The site on this Proteinivoraceae phosphoesterase poses a problem of mixed chemistry. Aromatic and aliphatic side chains lie among charged and polar ones, on strands bordered by loops and a helix. A binder has to cover nonpolar surface while giving partners to any polar groups it takes out of water.

Target sequence: MIVIPVFSDTHGFKETIKKCGEIAMGYDFFFHLGDNIKDALEIEGFCGKQGFKVVGNTDIGAKGDEKILLTIKGKRILLCHGHQFGVKSGLTRLSYYCEENGIDLAVFGHTHVSLITEINGVKYFNPGSAVLPRGGTIRSYGLISISDEGIWLEIKSL

Starting nanobody (VHH) sequence: QVQLVESGGGLVQAGGSLRLSCAASRRDSNIRWMAWFRQAPGKEREFVAKIFVKNGITTYGDSVKGRFTISRDKGKNTVYLQMDSLKPEDTAVYYCAATTGFDNGSSEESFSYWGQGTQVTVSS

Computed backbone of the complex, before any changes:
Amino acid sequence: MIVIPVFSDTHGFKETIKKCGEIAMGYDFFFHLGDNIKDALEIEGFCGKQGFKVVGNTDIGAKGDEKILLTIKGKRILLCHGHQFGVKSGLTRLSYYCEENGIDLAVFGHTHVSLITEINGVKYFNPGSAVLPRGGTIRSYGLISISDEGIWLEIKSL
Amino acid sequence: QVQLVESGGGLVQAGGSLRLSCAASRRDSNIRWMAWFRQAPGKEREFVAKIFVKNGITTYGDSVKGRFTISRDKGKNTVYLQMDSLKPEDTAVYYCAATTGFDNGSSEESFSYWGQGTQVTVSS
Repeated sequence: MIVIPVFSDTHGFKETIKKCGEIAMGYDFFFHLGDNIKDALEIEGFCGKQGFKVVGNTDIGAKGDEKILLTIKGKRILLCHGHQFGVKSGLTRLSYYCEENGIDLAVFGHTHVSLITEINGVKYFNPGSAVLPRGGTIRSYGLISISDEGIWLEIKSL
Repeated sequence: QVQLVESGGGLVQAGGSLRLSCAASRRDSNIRWMAWFRQAPGKEREFVAKIFVKNGITTYGDSVKGRFTISRDKGKNTVYLQMDSLKPEDTAVYYCAATTGFDNGSSEESFSYWGQGTQVTVSS
């Protein structure tokens, strides 16, 4: 069982970034979905743990990957911010990409709205914003649990 | 300091298989990623695959498309590249790379330590 904390849309808020670092200390590595990728660097510096991190739409000029495809326990995991797929307008473009590429789990941010859903056997996970939630949701982060037998997803309050 | 030593290169016929090995400095607990790159004659160095040493998380370059598998010895800083269904276009010098940093990129600049390379030649 591998358990992964997931942060997104931290927008440079230092007290929240420190809290994310405190959470990440309890795990081997973390995901950060952008806005902003520099916040993931600060979390790494605080906790000493590897961040798997992508650029968001407000990371203009920043060095980093727009999306990352990982294989974890035989599961294919996509990390992206989501703006590239227009996720504020729905999951249609993201779902086509995931189905075409054999993705088991897509992890994204951008909307500031936490979400767990499944489309045609592919799981979609947004941890929400650690700082600026929208759509009546709360400040949150995610947990992903992965084993040979499956993927389990939780939204946790901050 | 990290020192990387590749082995397992050689001449193989098209359709064949080869397994490359890369050994890193023993007991260097600071290595986070190990990777394989390759450079064909007249081409730029190209990312092939990488592995997060602690957990075995992997990423592959587009050009190898399920024919190559990166793996590791648990508890050791040794990685392997299993290359199956080899084609003449896989002919290249294969380089092992490593980083102790937090950069999760797949470019040459993401890696601080490099081996000398091992030649793989695929004949028709």

All structures and outcomes here are computed predictions, with no experimental test behind them. Residues are numbered sequentially along each chain, without an antibody numbering scheme.

In the starting model, the binder's CDR2 lies over target F29, F52, L70 and I72, and binder T58 makes a backbone-to-backbone hydrogen bond with target T71. W33 in CDR1 meets target Q50 and F52, while CDR3 reaches target E44, the G48 to Q50 loop, K53 and D65. Both chains have an F52. Each trial is compared with the current lead, initially the starting design.

## Trial 1: I57R

With I57R, predicted binding is greatly reduced. In the current lead, this CDR2 isoleucine rests against target F29, F52, L70 and I72, all nonpolar. The arginine variant cannot be placed reliably on the target, so its contacts are unknown. A likely explanation is that a long, charged side chain pays heavily for leaving water when the patch around it offers no countercharge. I57 stays.

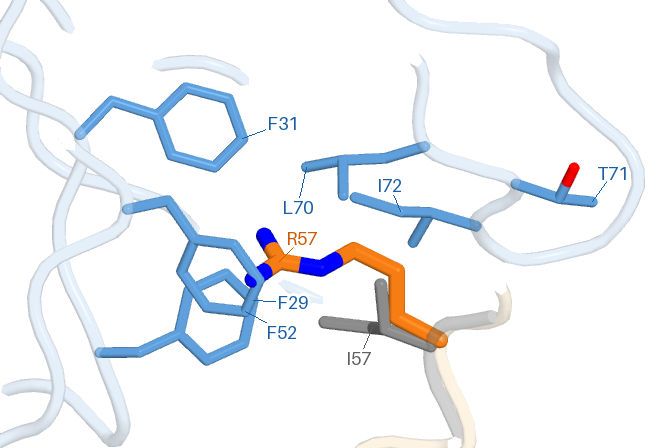
I57R is laid onto the earlier pose, with the old side chain gray, the new one orange, and target residues including F29, F52, L70 and I72 blue. Dashes in these pictures mark polar contacts in a single prediction; only those that persist from model to model count as bonds in the text.

## Trial 2: I57H+E109S

I57H+E109S leaves predicted binding sharply reduced. Histidine brings a polar ring to the nonpolar patch that binder I57 covers, while E109 in CDR3 only grazes target K63 before it is changed. No dependable binding pose emerges. Given the arginine result, position 57 is the likelier cause, although the mutations are not separated. Neither is kept.

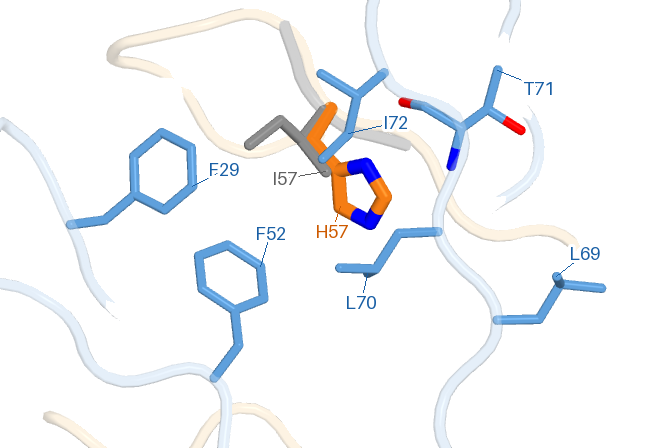
I57H is overlaid on the earlier pose beside target F29, F52, L70 and I72.

## Trial 3: F102H+N104L+E109D

For the CDR3 combination F102H+N104L+E109D, predicted binding is much reduced. Binder F102 lies against target E44, G48, K49 and Q50, and its backbone hydrogen-bonds to target Q50 and K53. Binder N104 hydrogen-bonds to target D65 and to both the backbone and side chain of target K53.

A leucine side chain cannot make those bonds, which may account for part of the loss. The variant has no trustworthy pose, however, and the histidine or the shortened acid at peripheral position 109 could contribute. The starting design remains the current lead.

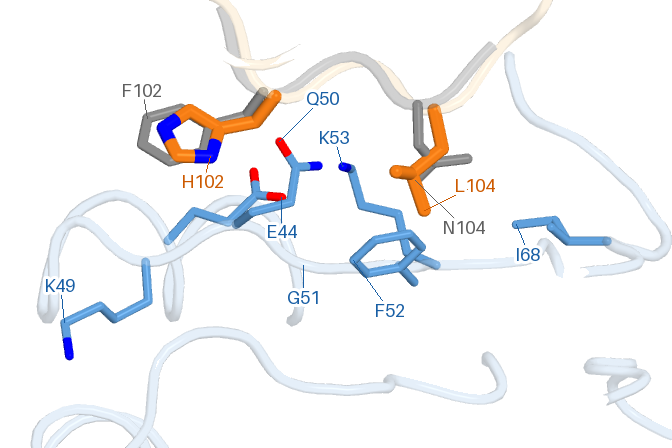
F102H+N104L is shown on the earlier pose with target E44, Q50, F52 and K53.

## Trial 4: T59S+N104F

After T59S+N104F, predicted binding is reduced by a wide margin. T59 in CDR2 hydrogen-bonds to the backbone of target L69, and serine retains a hydroxyl that could do the same. Phenylalanine, by contrast, replaces the small amide of binder N104 with a bulky ring unable to reproduce its bonds to target K53. That points tentatively to position 104, though the modelled complex is too uncertain to confirm it. Both mutations are dropped.

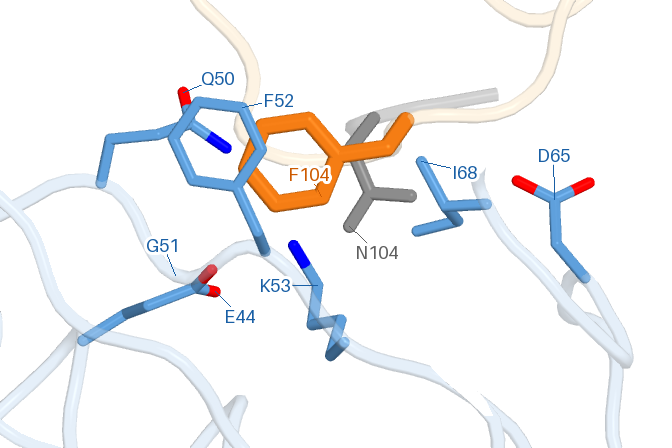
N104F is superimposed on the earlier pose near target F52, K53, D65 and I68.

## Trial 5: G56S

G56S gives improved predicted binding. This CDR2 position makes only glancing contact with target T71 as either glycine or serine, and elsewhere binder N104 loses its hydrogen bond to target D65. The contacts do not explain the gain. Serine allows fewer backbone conformations than glycine and might steady the loop, but that is conjecture. The G56S variant becomes the current lead.

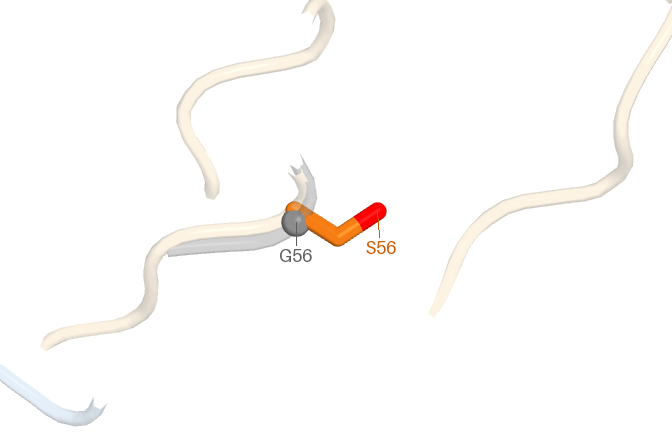
G56S is seen close up, with no target residue near enough to be drawn.

## Trial 6: F102L

With F102L, predicted binding is reduced. Leucine preserves the backbone hydrogen bonds to target Q50 and K53 and still touches target E44 and Q50, but gives up the ring's contact with target G48 and K49. Binder W33 also stops packing against target Q50. Leucine may fall short because it covers less of the loop while offering no polar group in return. The current lead keeps F102.

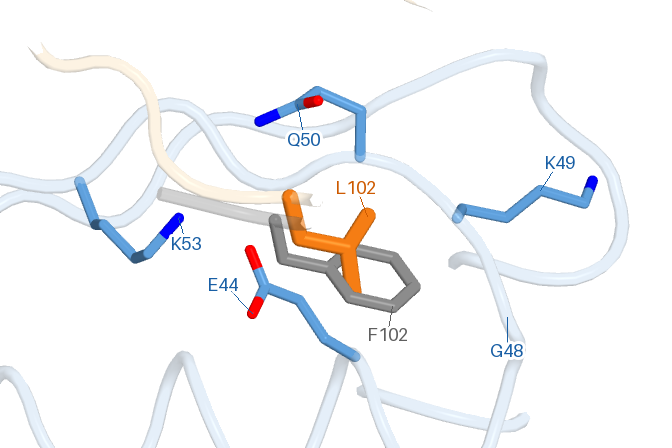
F102L appears with target E44, G48, K49, Q50 and K53.

## Trial 7: W33F+G105S

The pair W33F+G105S yields improved predicted binding. In CDR1, phenylalanine maintains tryptophan's packing against target Q50 and F52 but cannot make its hydrogen bond to Q50. Neighbouring binder R32 now supplies a bond to that glutamine. In CDR3, position 105 only skims target D65 before and after.

The smaller ring may preserve the useful packing while letting arginine serve as the polar partner, although an effect of serine on CDR3 cannot be excluded. Both mutations join G56S in the current lead.

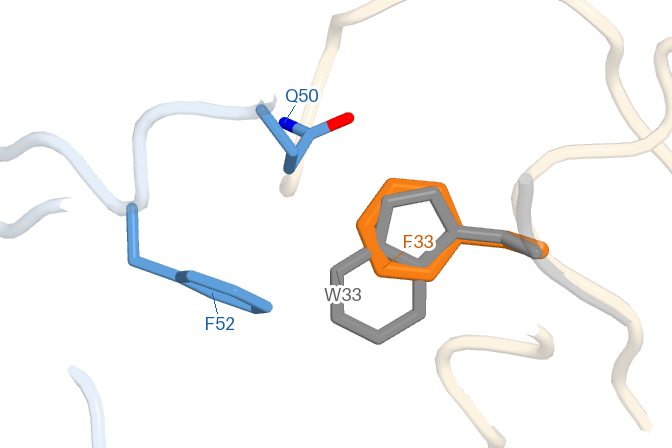
W33F is shown beside target Q50 and F52.

## Trial 8: N55A+I57V+F102S

When N55A+I57V+F102S is introduced, predicted binding is improved. Binder A55 still touches target F29 but loses the asparagine's hydrogen bond to target D28, and the salt bridge from binder K54 to D28 also disappears. Binder V57 reaches the same nonpolar residues as isoleucine. Binder S102 trades the ring's broad packing for a hydrogen bond to target E44, keeping its backbone bonds to target Q50 and K53.

No single mutation can take the credit, but the D28 contacts and the ring at 102 both appear dispensable in this setting. All three mutations pass into the current lead.

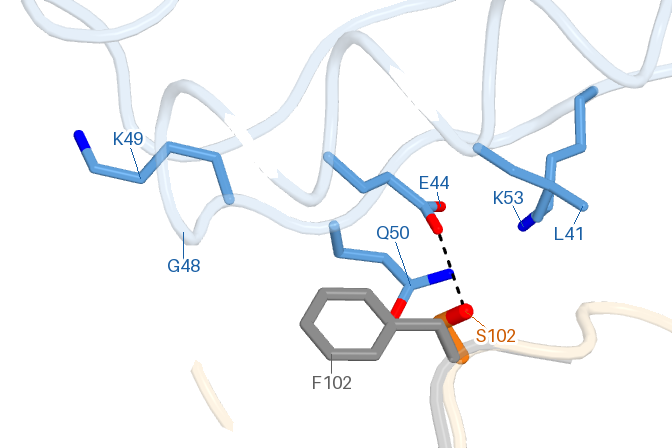
F102S is drawn among target L41, E44, G48, K49, Q50 and K53.

## Trial 9: F33R+S102G+N104S

F33R+S102G+N104S results in greatly reduced predicted binding. Binder R33 finds no stable contact where phenylalanine lay against target Q50 and F52, and binder G102 merely brushes target G48 and K49. Binder S104 leaves target F52 and K53 for D28 and the G48 to Q50 loop.

The nanobody shifts, so that its V57 loses target L70 and its T58 loses the backbone pairing with target T71. Binder K50 gains a hydrogen bond to target Q50, but binder R32 loses its own and ends up near target K49, another positive charge. Changing several anchors together probably unseats the interface, and none of these mutations is retained.

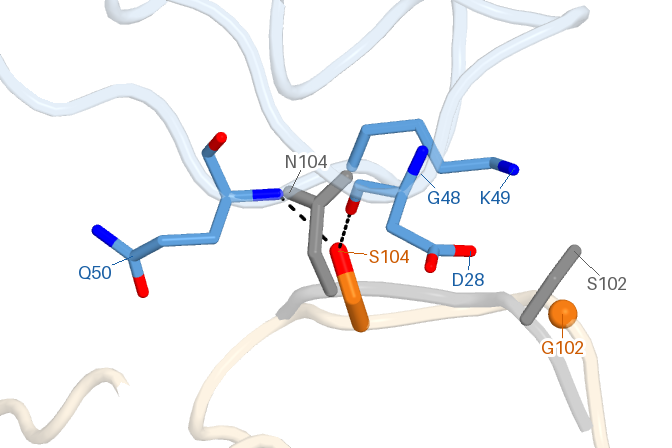
N104S+S102G is shown with the old binder laid onto the new pose, near target D28, G48, K49 and Q50.

## Trial 10: F33V+S105K

With F33V+S105K, predicted binding is strongly reduced. Valine fails to hold the ring's contacts with target Q50 and F52. Binder position 105, formerly at the fringe near target D65, now puts a lysine against target E44 and G48. The pose moves, breaking the contacts of binder R32, V57 and S102 with target Q50, L70 and E44, respectively. Valine may be too short, lysine may draw CDR3 out of place, or both. The current lead stands.

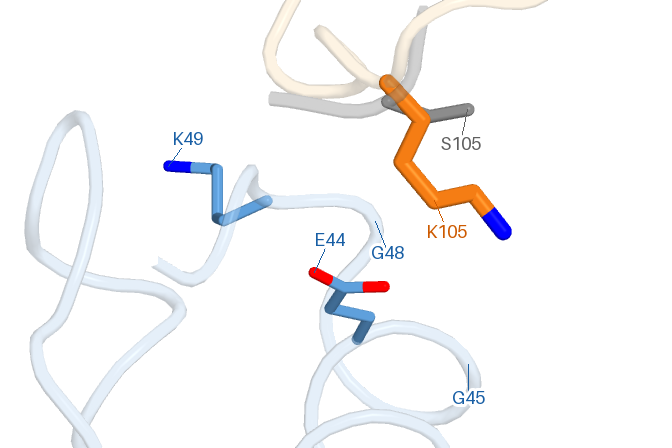
S105K is shown by target E44, G45, G48 and K49, with the old binder overlaid on the new pose.

## Trial 11: F52W+D103E

For F52W+D103E, predicted binding is heavily reduced. Tryptophan in CDR2 meets target F29, Q50 and F52, as phenylalanine does. Binder D103 hardly reaches target K53, whereas E103 forms a salt bridge with target K63. Other contacts appear too, including a salt bridge from binder D62 to target K67, but binder V57 loses target F29.

The contacts do not readily explain so large a drop. The bigger ring might disturb the fit of CDR2 on the nonpolar patch, and added salt bridges evidently do not guarantee a better prediction. The pair is set aside.

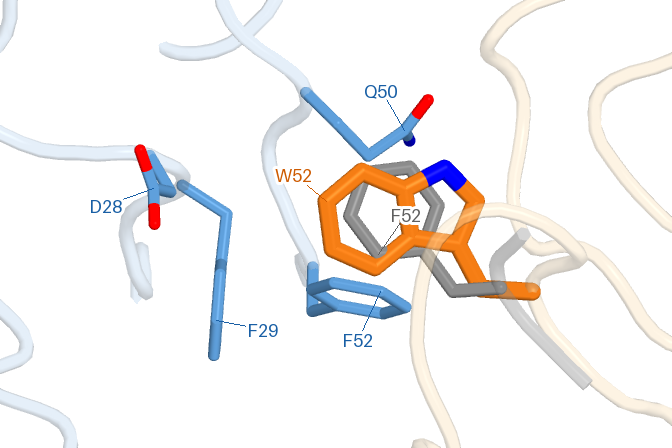
Binder F52W is pictured with target D28, F29, Q50 and F52.

## Trial 12: S102R

S102R leaves predicted binding essentially unchanged. Arginine lies against target E44 and Q50 in place of serine's hydrogen bond to E44, and binder R32 loses its bond to Q50. The backbone bonds from position 102 to target Q50 and K53 persist, which may be why such different side chains perform alike. With no clear gain, the current lead retains S102.

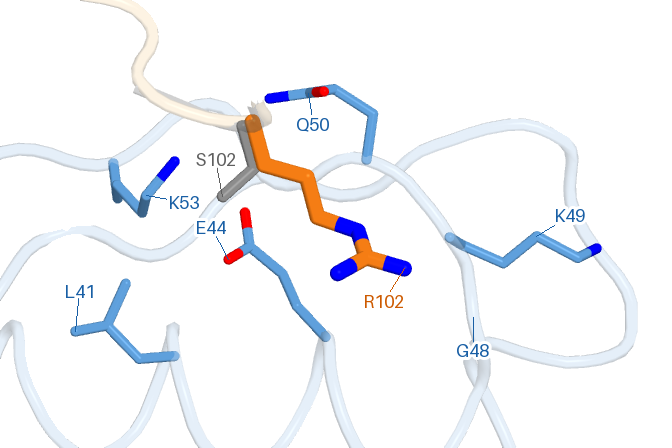
S102R is displayed alongside target E44, G48, K49, Q50 and K53.

## Trial 13: T59V+D103E+N104Q

Under T59V+D103E+N104Q, predicted binding is greatly reduced. Binder V59 packs against target I68 and L70, where threonine now makes only faint contact with L69 and L70. Binder position 103 stays marginal. Glutamine at 104 loses the asparagine's packing on target F52 and its hydrogen bonds to target K53.

Glutamine carries the same amide one carbon farther out, so the lost bonds suggest that reach matters here. D103E also features in the drop in trial 11 and may share responsibility. Nothing is carried forward.

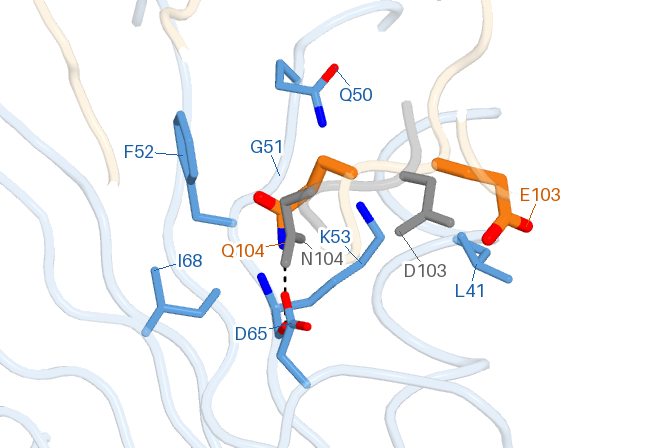
N104Q+D103E is shown with target residues including Q50, F52, K53 and D65.

## Trial 14: F33L

With F33L alone, predicted binding is sharply reduced. Binder F33 sits against target Q50 and F52, and the leucine variant has no reliable placement. Hydrophobic character therefore seems insufficient here. Since phenylalanine and tryptophan have both supported this contact, a flat aromatic face is probably what suits the target's amide and ring. F33 stays.

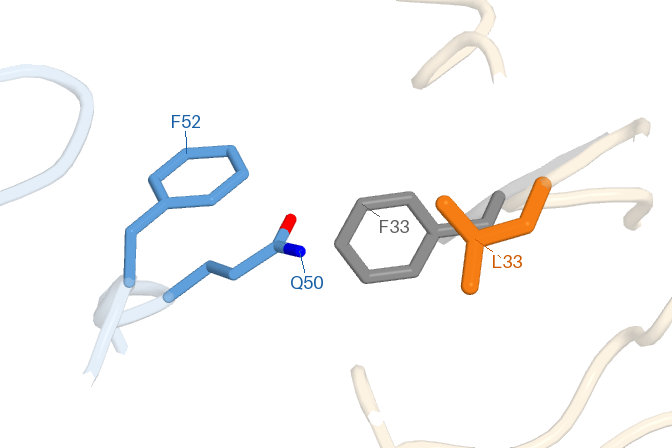
F33L is laid over the earlier pose next to target Q50 and F52.

## Trial 15: F33W+F52L

F33W+F52L leads to much reduced predicted binding. In the current lead, both binder rings contact target Q50 and F52, and binder F52 also reaches target F29. The variant's pose is too uncertain to interpret. Tryptophan at 33 is accommodated in the starting design, which casts suspicion on losing the ring at 52, though the surrounding residues have changed since then. Neither mutation is adopted.

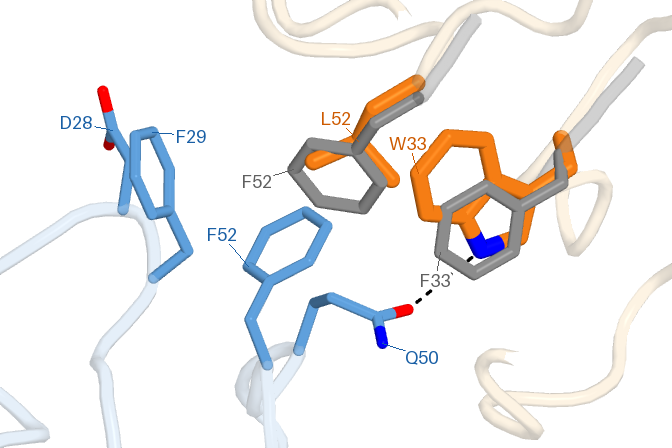
F52L+F33W is placed on the earlier pose with target D28, F29, Q50 and F52.

## What the predictions favor

The best design overall comes from trial 8 and carries W33F+N55A+G56S+I57V+F102S+G105S. Its predicted binding is greatly improved over the start, and its interface is modelled with confidence.

Final sequence: QVQLVESGGGLVQAGGSLRLSCAASRRDSNIRFMAWFRQAPGKEREFVAKIFVKASVTTYGDSVKGRFTISRDKGKNTVYLQMDSLKPEDTAVYYCAATTGSDNSSSEESFSYWGQGTQVTVSS

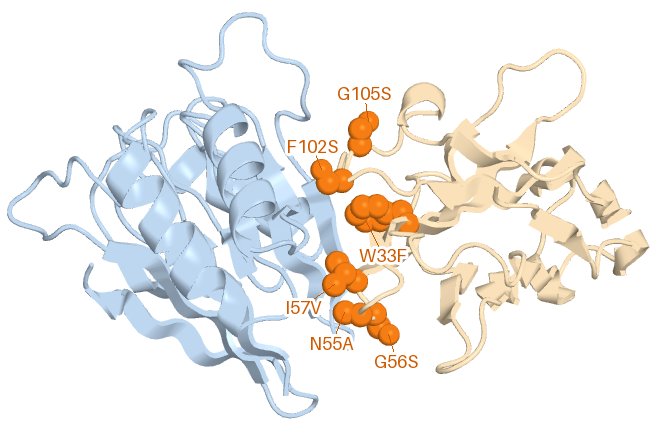
The final complex has the target in pale blue and the binder in pale orange, with side chains that differ from the start as orange spheres.

The predictions favor a closely fitted nonpolar centre. Phenylalanines at binder positions 33 and 52 cover target Q50 and F52, alanine at 55 touches target F29, and valine or isoleucine at 57 covers target F29, F52, L70 and I72. Serine is preferred to glycine at binder position 56, for reasons the contacts leave open.

Hydrogen bonds surround that centre: binder T58 to the backbone of target T71, binder R32 to target Q50, and binder N104 to target K53. Binder position 102 bonds through its backbone to target Q50 and K53, and accepts serine or arginine about equally, whereas leucine fares worse than phenylalanine.

The models disfavor charged or polar side chains at binder position 57 and nonaromatic ones at 33. Every replacement of binder F52 or N104 also accompanies a large predicted loss, though always alongside other mutations. Keeping those side chains, and the backbone bonds around them, is better supported than adding contacts at the rim.